# Design review: a minibinder against a viral tail protein

The target is a tail protein from a viral metagenome, possibly a single domain of it.

Target sequence: MAVTKLAGQGRQNGYNTCVIADEGTTSAAVDTEGYGITGLLIPTIDTANLTFTVSNLSDGTFYTVKDMDGSTFTITAGTGAFAVGSDDLSPLFGYRFIKVVSSATQSTAAVTFTFTLKG

Starting binder sequence: SNSVQVNLGSERRELSMEEFMELQQRVMNAVARELKRRGFDPEDLIQKPPEFDDDGRVTNFFSDSSSGRTITVVVVLDEEGNVVEVEVEVD

Predicted structure:
Amino acid sequence: MAVTKLAGQGRQNGYNTCVIADEGTTSAAVDTEGYGITGLLIPTIDTANLTFTVSNLSDGTFYTVKDMDGSTFTITAGTGAFAVGSDDLSPLFGYRFIKVVSSATQSTAAVTFTFTLKG
Amino acid sequence: SNSVQVNLGSERRELSMEEFMELQQRVMNAVARELKRRGFDPEDLIQKPPEFDDDGRVTNFFSDSSSGRTITVVVVLDEEGNVVEVEVEVD
């Protein structure tokens, strides 16, 4: 078994984050390192629709995530931090690299999204 | 358990998940500010899981997907969880 900072034998609870910088709309890509996503913690942000792009290649094309009905998978956020559980995050499963995209420029401060992970 | 063990300065602390998320937000705000100040655009970077060490340091790893270069941002925390230093190394 290879060990990463989130990896070990059996299942582990962990997390990774991604940040949208001040005056940005698109986060750094979070590297899930192949672990399963169990949740997403969303801080207070300047009000926006959050969408997601994904890839399995670090230097490859990122593709917009769609729901089963073909609509863009979207989470609305603003004042008030909240958590999204795994039942609502299934459109993101199976991808190694994920970016969070805000419909509005985040002008108040950099914002950090936390993906909770299980190995 | 719904808690995380971290070192704040030289002290081992048990934080609730909410306290840990607030700590991470504080760390990442410092990281993003420092990256921006140095002319990096986080949207062009891959962010890897951070490491919390035994000395109250939080090491944040980024890579530039187009060049493969790495950026390491170390945030030093005091016993109250305040950021007291940010250090950056590129490649």

All structures and binding outcomes here are computed predictions, not measurements.

## 1. Asn29Pro

Asn29Pro is a poorer predicted binder than the starting design, which remains the template, the best design so far. Binder Asn29, in helix 1, only grazes target Ala110, yet the mutant has no reliable pose. Proline lacks a backbone NH and probably disturbs the helix.

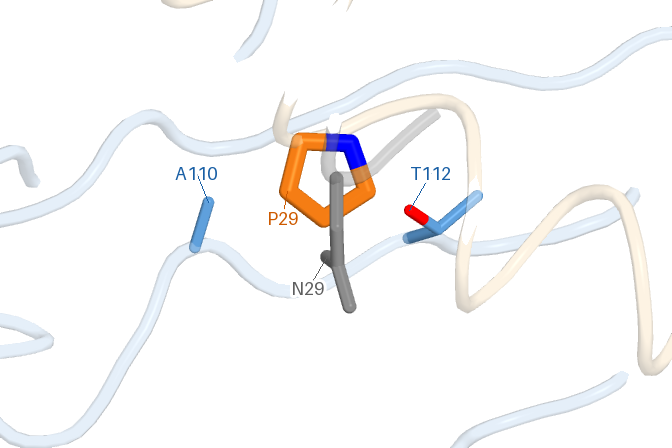
Asn29Pro near target Ala110 and Thr112, with the old side chain gray, the new one orange and target residues blue. Here and below, any dashes link polar atoms that lie close in one sampled model; some don't hold up in repeat predictions, and the text doesn't count them.

## 2. Glu51Pro

With Glu51Pro, computed binding goes down sharply. Glu51, in binder strand 3, makes no persistent target contact, but the mutant cannot be placed with confidence. Proline may distort this strand, whose preceding residues lie against the target.

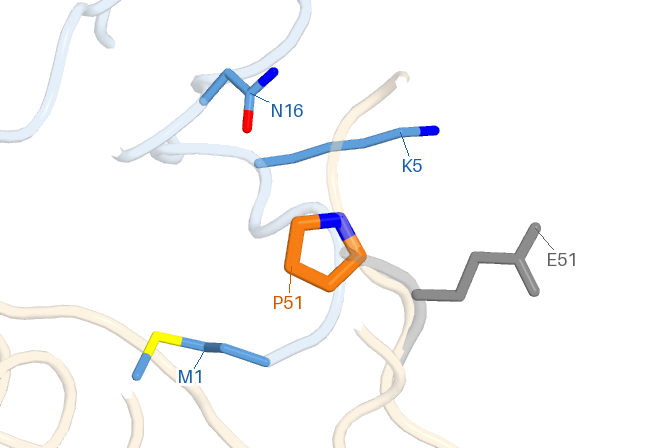
Glu51Pro with target Met1, Lys5 and Asn16.

## 3. Gln24Lys

Gln24Lys is expected to reduce affinity. Binder Gln24 rests on target Tyr15 from helix 1, whereas lysine leaves the binding mode uncertain. A positive charge may be poorly accommodated in this patch.

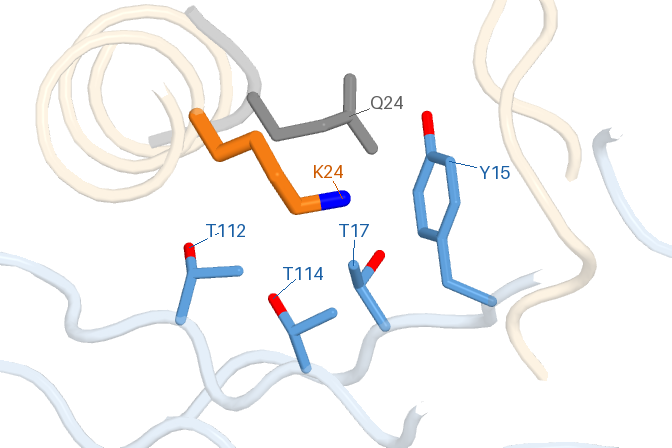
Gln24Lys with target Tyr15, Thr17, Thr112 and Thr114.

## 4. Glu51Gln

Glu51Gln is a better predicted binder and becomes the template. Neither side chain holds a stable target contact, but neighbouring binder Phe52 now packs against target Tyr15. Removing the charge while keeping a strand-compatible residue may help indirectly.

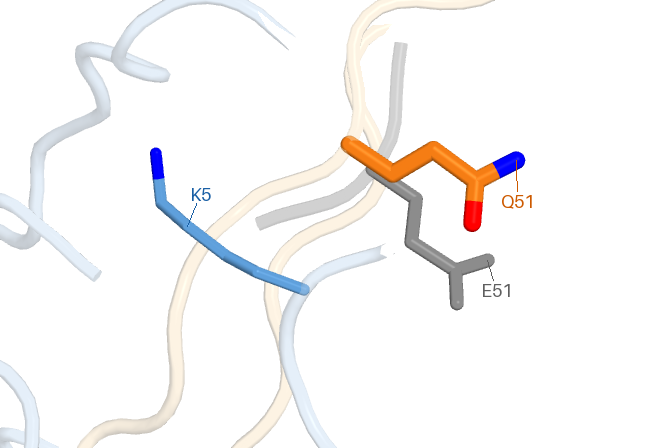
Glu51Gln with target Lys5.

## 5. Asn29Ser/Pro50Ser/Ser65Thr

The modelled interaction gets much weaker with Asn29Ser/Pro50Ser/Ser65Thr. In the template, Asn29 brushes target Ala109 and Ala110, Pro50 sits on target Tyr15, and loop residue Ser65 meets target Asp59. The mutant finds no convincing pose. Losing nonpolar contact with the tyrosine is a plausible cause, though the mutations cannot be separated.

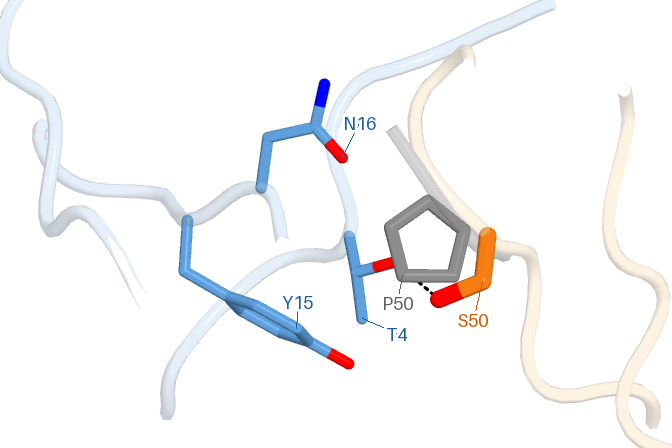
Pro50Ser with target Thr4, Tyr15 and Asn16.

## 6. Pro49Arg

Pro49Arg is expected to enhance affinity and is carried forward. In binder strand 3, proline lies against target Asn16 and Glu33. Arginine keeps the Asn16 packing, hydrogen-bonds to that residue and forms a salt bridge with Glu33. These gains apparently outweigh a lost hydrogen bond between the backbone of binder Gln47 and target Asn16.

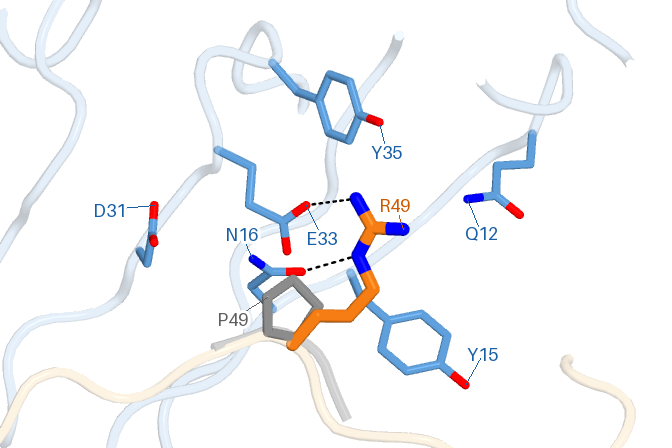
Pro49Arg among target residues including Tyr15, Asn16, Asp31 and Glu33.

## 7. Phe20Trp/Met21Leu/Glu43Asp

Phe20Trp/Met21Leu/Glu43Asp is a far poorer predicted binder. On the template's helix, Phe20 contacts target Tyr15, and Met21 nestles among target Leu41, Ile42, Pro43 and Ala81. Binder loop residue Glu43 touches target Thr26, and its backbone hydrogen-bonds to target Lys99. No dependable pose remains. Each mutation preserves chemical class, suggesting that size or shape matters at one or more of these sites.

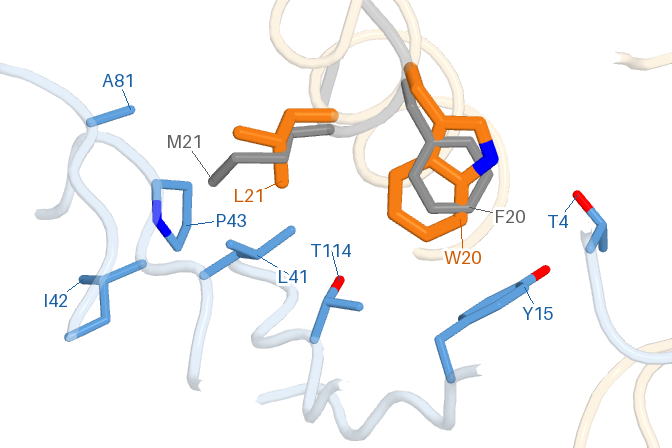
Met21Leu and Phe20Trp among target residues including Tyr15, Leu41, Ile42, Pro43 and Ala81.

## 8. Asn29Gln

Asn29Gln leaves computed binding essentially unchanged and is not kept. The longer amide turns a glancing contact into packing against target Ala109 and Ala110, with a hydrogen bond to the Ala110 backbone. Binder Lys48 meanwhile loses its packing against target Asp31, possibly offsetting the gain.

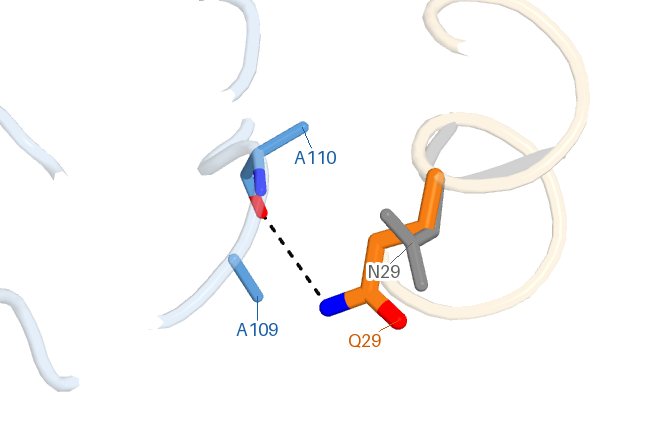
Asn29Gln with target Ala109 and Ala110.

## 9. Gln47Val

Gln47Val is expected to hurt badly. Gln47, in binder strand 3, hydrogen-bonds to target Thr17 and the backbones of Thr17 and Val19, and lies against Thr17 and Cys18. Its own backbone pairs with those of target Ala29 and Asp31. Valine suits strands but is short and has no amide, which probably explains why the mutant has no well-defined pose.

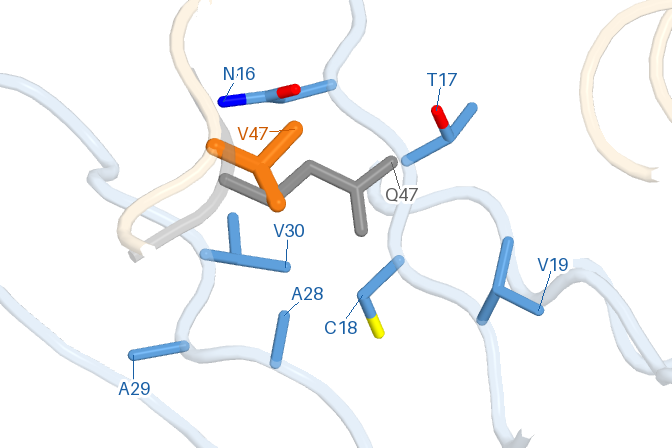
Gln47Val among target residues including Thr17, Cys18, Val19 and Ala29.

## 10. Ala32Phe

The modelled interaction gets weaker with Ala32Phe. The helix 1 alanine touches target Ala21, while phenylalanine reaches target Val19 and Ala28, and the binder shifts. Binder Met28 gains packing against target Thr17, but binder Gln47 loses it, and binder Gln25 no longer packs against target Val111 and Thr112. The ring seems too bulky for the original fit.

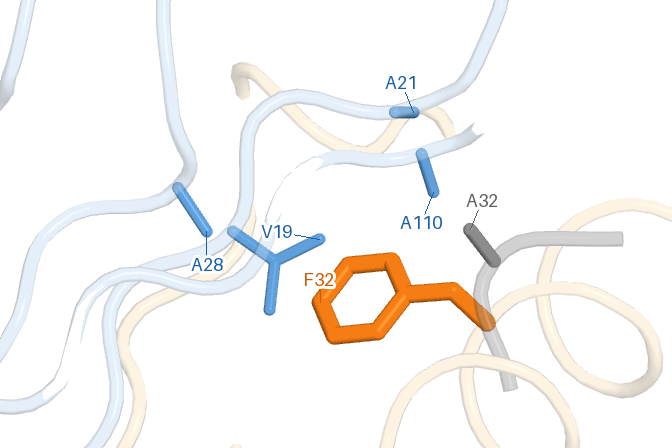
Ala32Phe with target Val19, Ala21, Ala28 and Ala110.

## 11. Gln24Met

Computed binding goes up with Gln24Met, which joins the template. By now binder Gln24 only skims target Thr17, Thr112 and Thr114, and methionine likewise skims the first two. Binder Lys48 loses packing against target Asp31. These contacts do not explain the gain, though a nonpolar side chain may suit the threonine methyl groups.

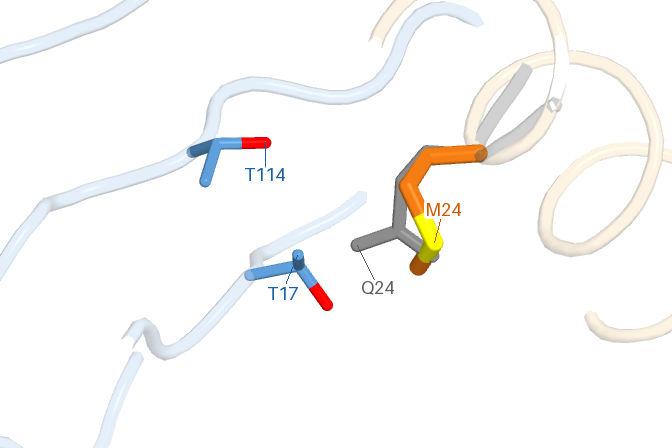
Gln24Met with target Thr17 and Thr114.

## 12. Gln47Val/Pro50Ile/Ser65Arg

Gln47Val/Pro50Ile/Ser65Arg is expected to reduce affinity greatly. The template has Gln47 bonded to target Thr17 and Val19, Pro50 on target Tyr15, and Ser65 against target Ser58 and Asp59. The mutant's placement is unresolved. Gln47Val was very damaging alone and could account for this, so little can be concluded about its companions.

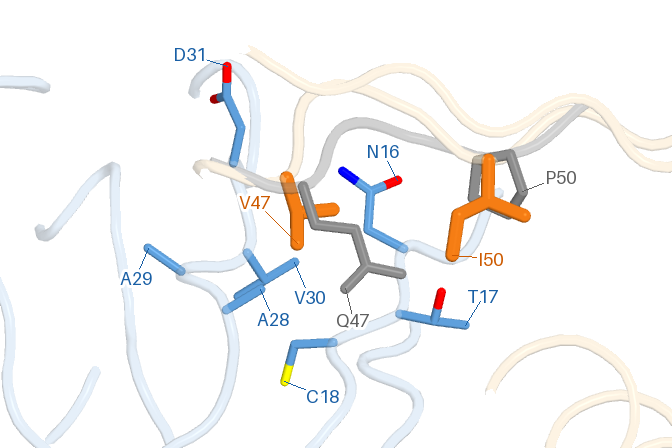
Gln47Val and Pro50Ile overlaid on the template's pose, with target residues including Asn16, Thr17, Cys18 and Asp31.

## 13. Lys36Glu/Pro42Val/Ser65Arg

The modelled interaction gets stronger with Lys36Glu/Pro42Val/Ser65Arg, and all three are kept. In helix 1, Glu36 gives up lysine's hydrogen bond to the target Asp22 backbone and only brushes target Ala21 and Asp22. Binder loop residue Val42 rests on target Ala21, as proline did.

Binder Arg65 retains serine's hydrogen bond to the target Ser58 backbone, adds one to the Gly60 backbone, and packs against target Phe62 instead of Asp59. Its reach may contribute despite the nearby positive charge of target Lys99, but no mutant isolates it.

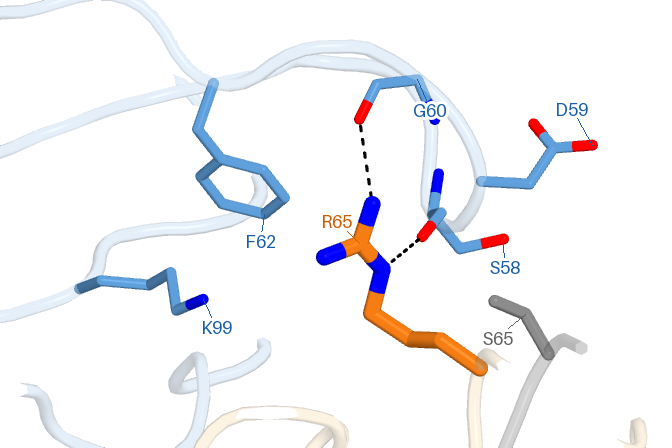
Ser65Arg with target Ser58, Asp59, Gly60, Phe62 and Lys99.

## 14. Val42Ala

Val42Ala is a much poorer predicted binder. Alanine loses the contact with target Ala21 and scarcely reaches target Ser27 and Ala28, and the pose moves. Binder Ile46 gains packing against target Ala29 and Asp31. Binder Gln47 regains its backbone bond to target Asn16, but loses its bond to the Thr17 backbone and its packing against Thr17 and Cys18. Bulk at position 42 may hold the binder in register.

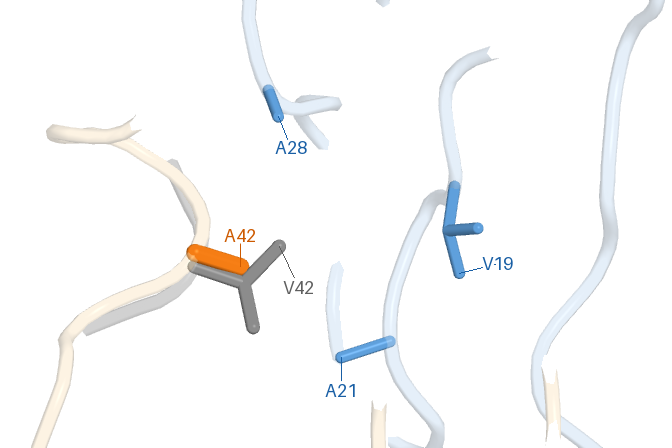
Val42Ala with target Val19, Ala21 and Ala28.

## 15. Pro50Ile

On its own, Pro50Ile is expected to help, and the mutant becomes the template. Isoleucine keeps proline's contact with target Tyr15 and extends to Asn16, while binder Met24 settles against target Tyr15 and Thr17. The backbone of binder Gln47 bonds to target Asn16 again.

In exchange, Gln47 loses its target Cys18 packing and Thr17 backbone bond, and binder Gln25 loses a hydrogen bond to target Thr112. Better nonpolar coverage of the tyrosine plausibly outweighs these losses.

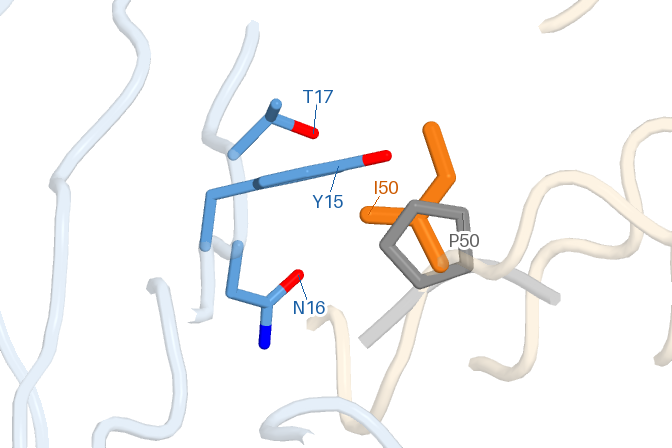
Pro50Ile with target Tyr15, Asn16 and Thr17.

## 16. Glu36Tyr

Computed binding goes down steeply with Glu36Tyr. Glutamate lightly touches target Ala21 and Asp22, tyrosine makes no lasting contact, and binder Gln25 even recovers its hydrogen bond to target Thr112. The contacts do not explain so large a drop.

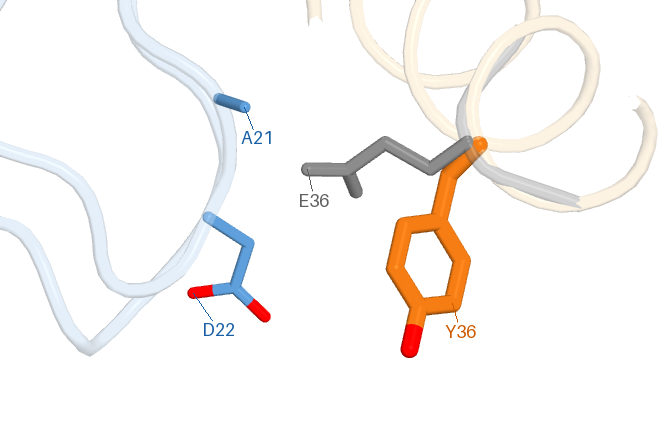
Glu36Tyr with target Ala21 and Asp22.

## 17. Met24Val

Met24Val makes little difference to predicted affinity, so methionine stays. Valine packs against target Thr112 instead of Tyr15 and Thr17. Binder Gln47 regains contact with target Cys18 and hydrogen bonds to the Thr17 and Val19 backbones. The site appears to accept different nonpolar shapes.

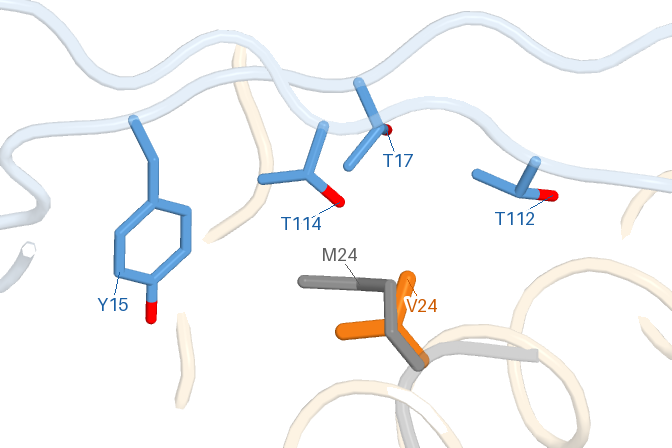
Met24Val with target Tyr15, Thr17, Thr112 and Thr114.

## 18. Met24Arg

Met24Arg is expected to hurt severely. Methionine's packing against target Tyr15 and Thr17 gives way to a complex with no trustworthy pose. Together with the lysine mutant, this suggests that the patch disfavors long, positively charged side chains.

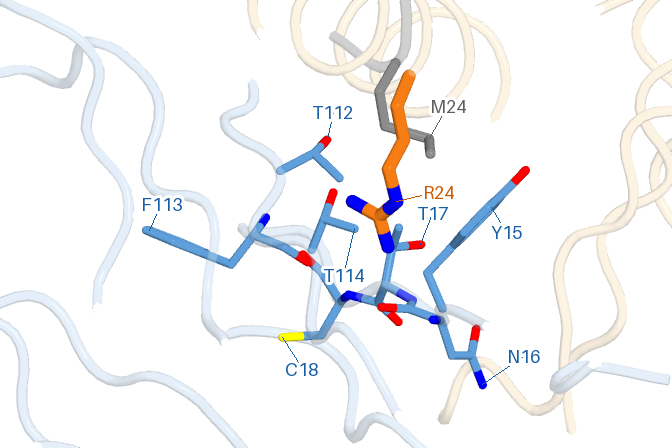
Met24Arg overlaid on the template's pose, with target residues including Tyr15, Thr17, Thr112 and Thr114.

## The best design and what the predictions favor

The best design is mutant 15, which carries Gln24Met/Lys36Glu/Pro42Val/Pro49Arg/Pro50Ile/Glu51Gln/Ser65Arg. It is a far better predicted binder than the start, and its interface is modelled with confidence.

Final binder sequence: SNSVQVNLGSERRELSMEEFMELMQRVMNAVARELERRGFDVEDLIQKRIQFDDDGRVTNFFSDRSSGRTITVVVVLDEEGNVVEVEVEVD

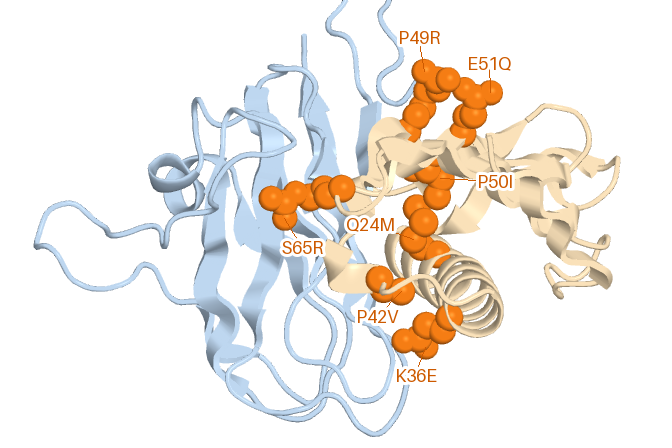
The final complex, with the target pale blue, the binder pale orange and side chains that differ from the start as orange spheres.

The predictions favor a binder strand that pairs with the backbone of target Ala29 and Asp31 through binder Leu45 and Gln47, with the glutamine side chain bonding to target Thr17. Alongside, binder Lys48 forms a salt bridge with target Asp31. Arginine is preferred to proline at binder position 49, although its salt bridge is uncertain: in the final model it lies against target Met1 and Ala2 instead. Glutamine is preferred to glutamate at 51.

They also favor nonpolar side chains around target Tyr15, supplied by binder Phe20, Met24, Ile50 and Phe52, with valine an equal alternative at 24. Along the helix, binder Met17 and Met21 cover target Leu41, and binder Gln25 and Met28 engage target Thr112. In the binder's loops, position 42 appears to need enough bulk to reach target Ala21. Arg65 fits the target loop from Ser58 to Phe62, though it and Glu36 arrived only as part of a combination.

The binder changes to avoid, on these predictions, are proline at 29 or 51, lysine or arginine at 24, phenylalanine at 32, tyrosine at 36, alanine at 42 and valine at 47.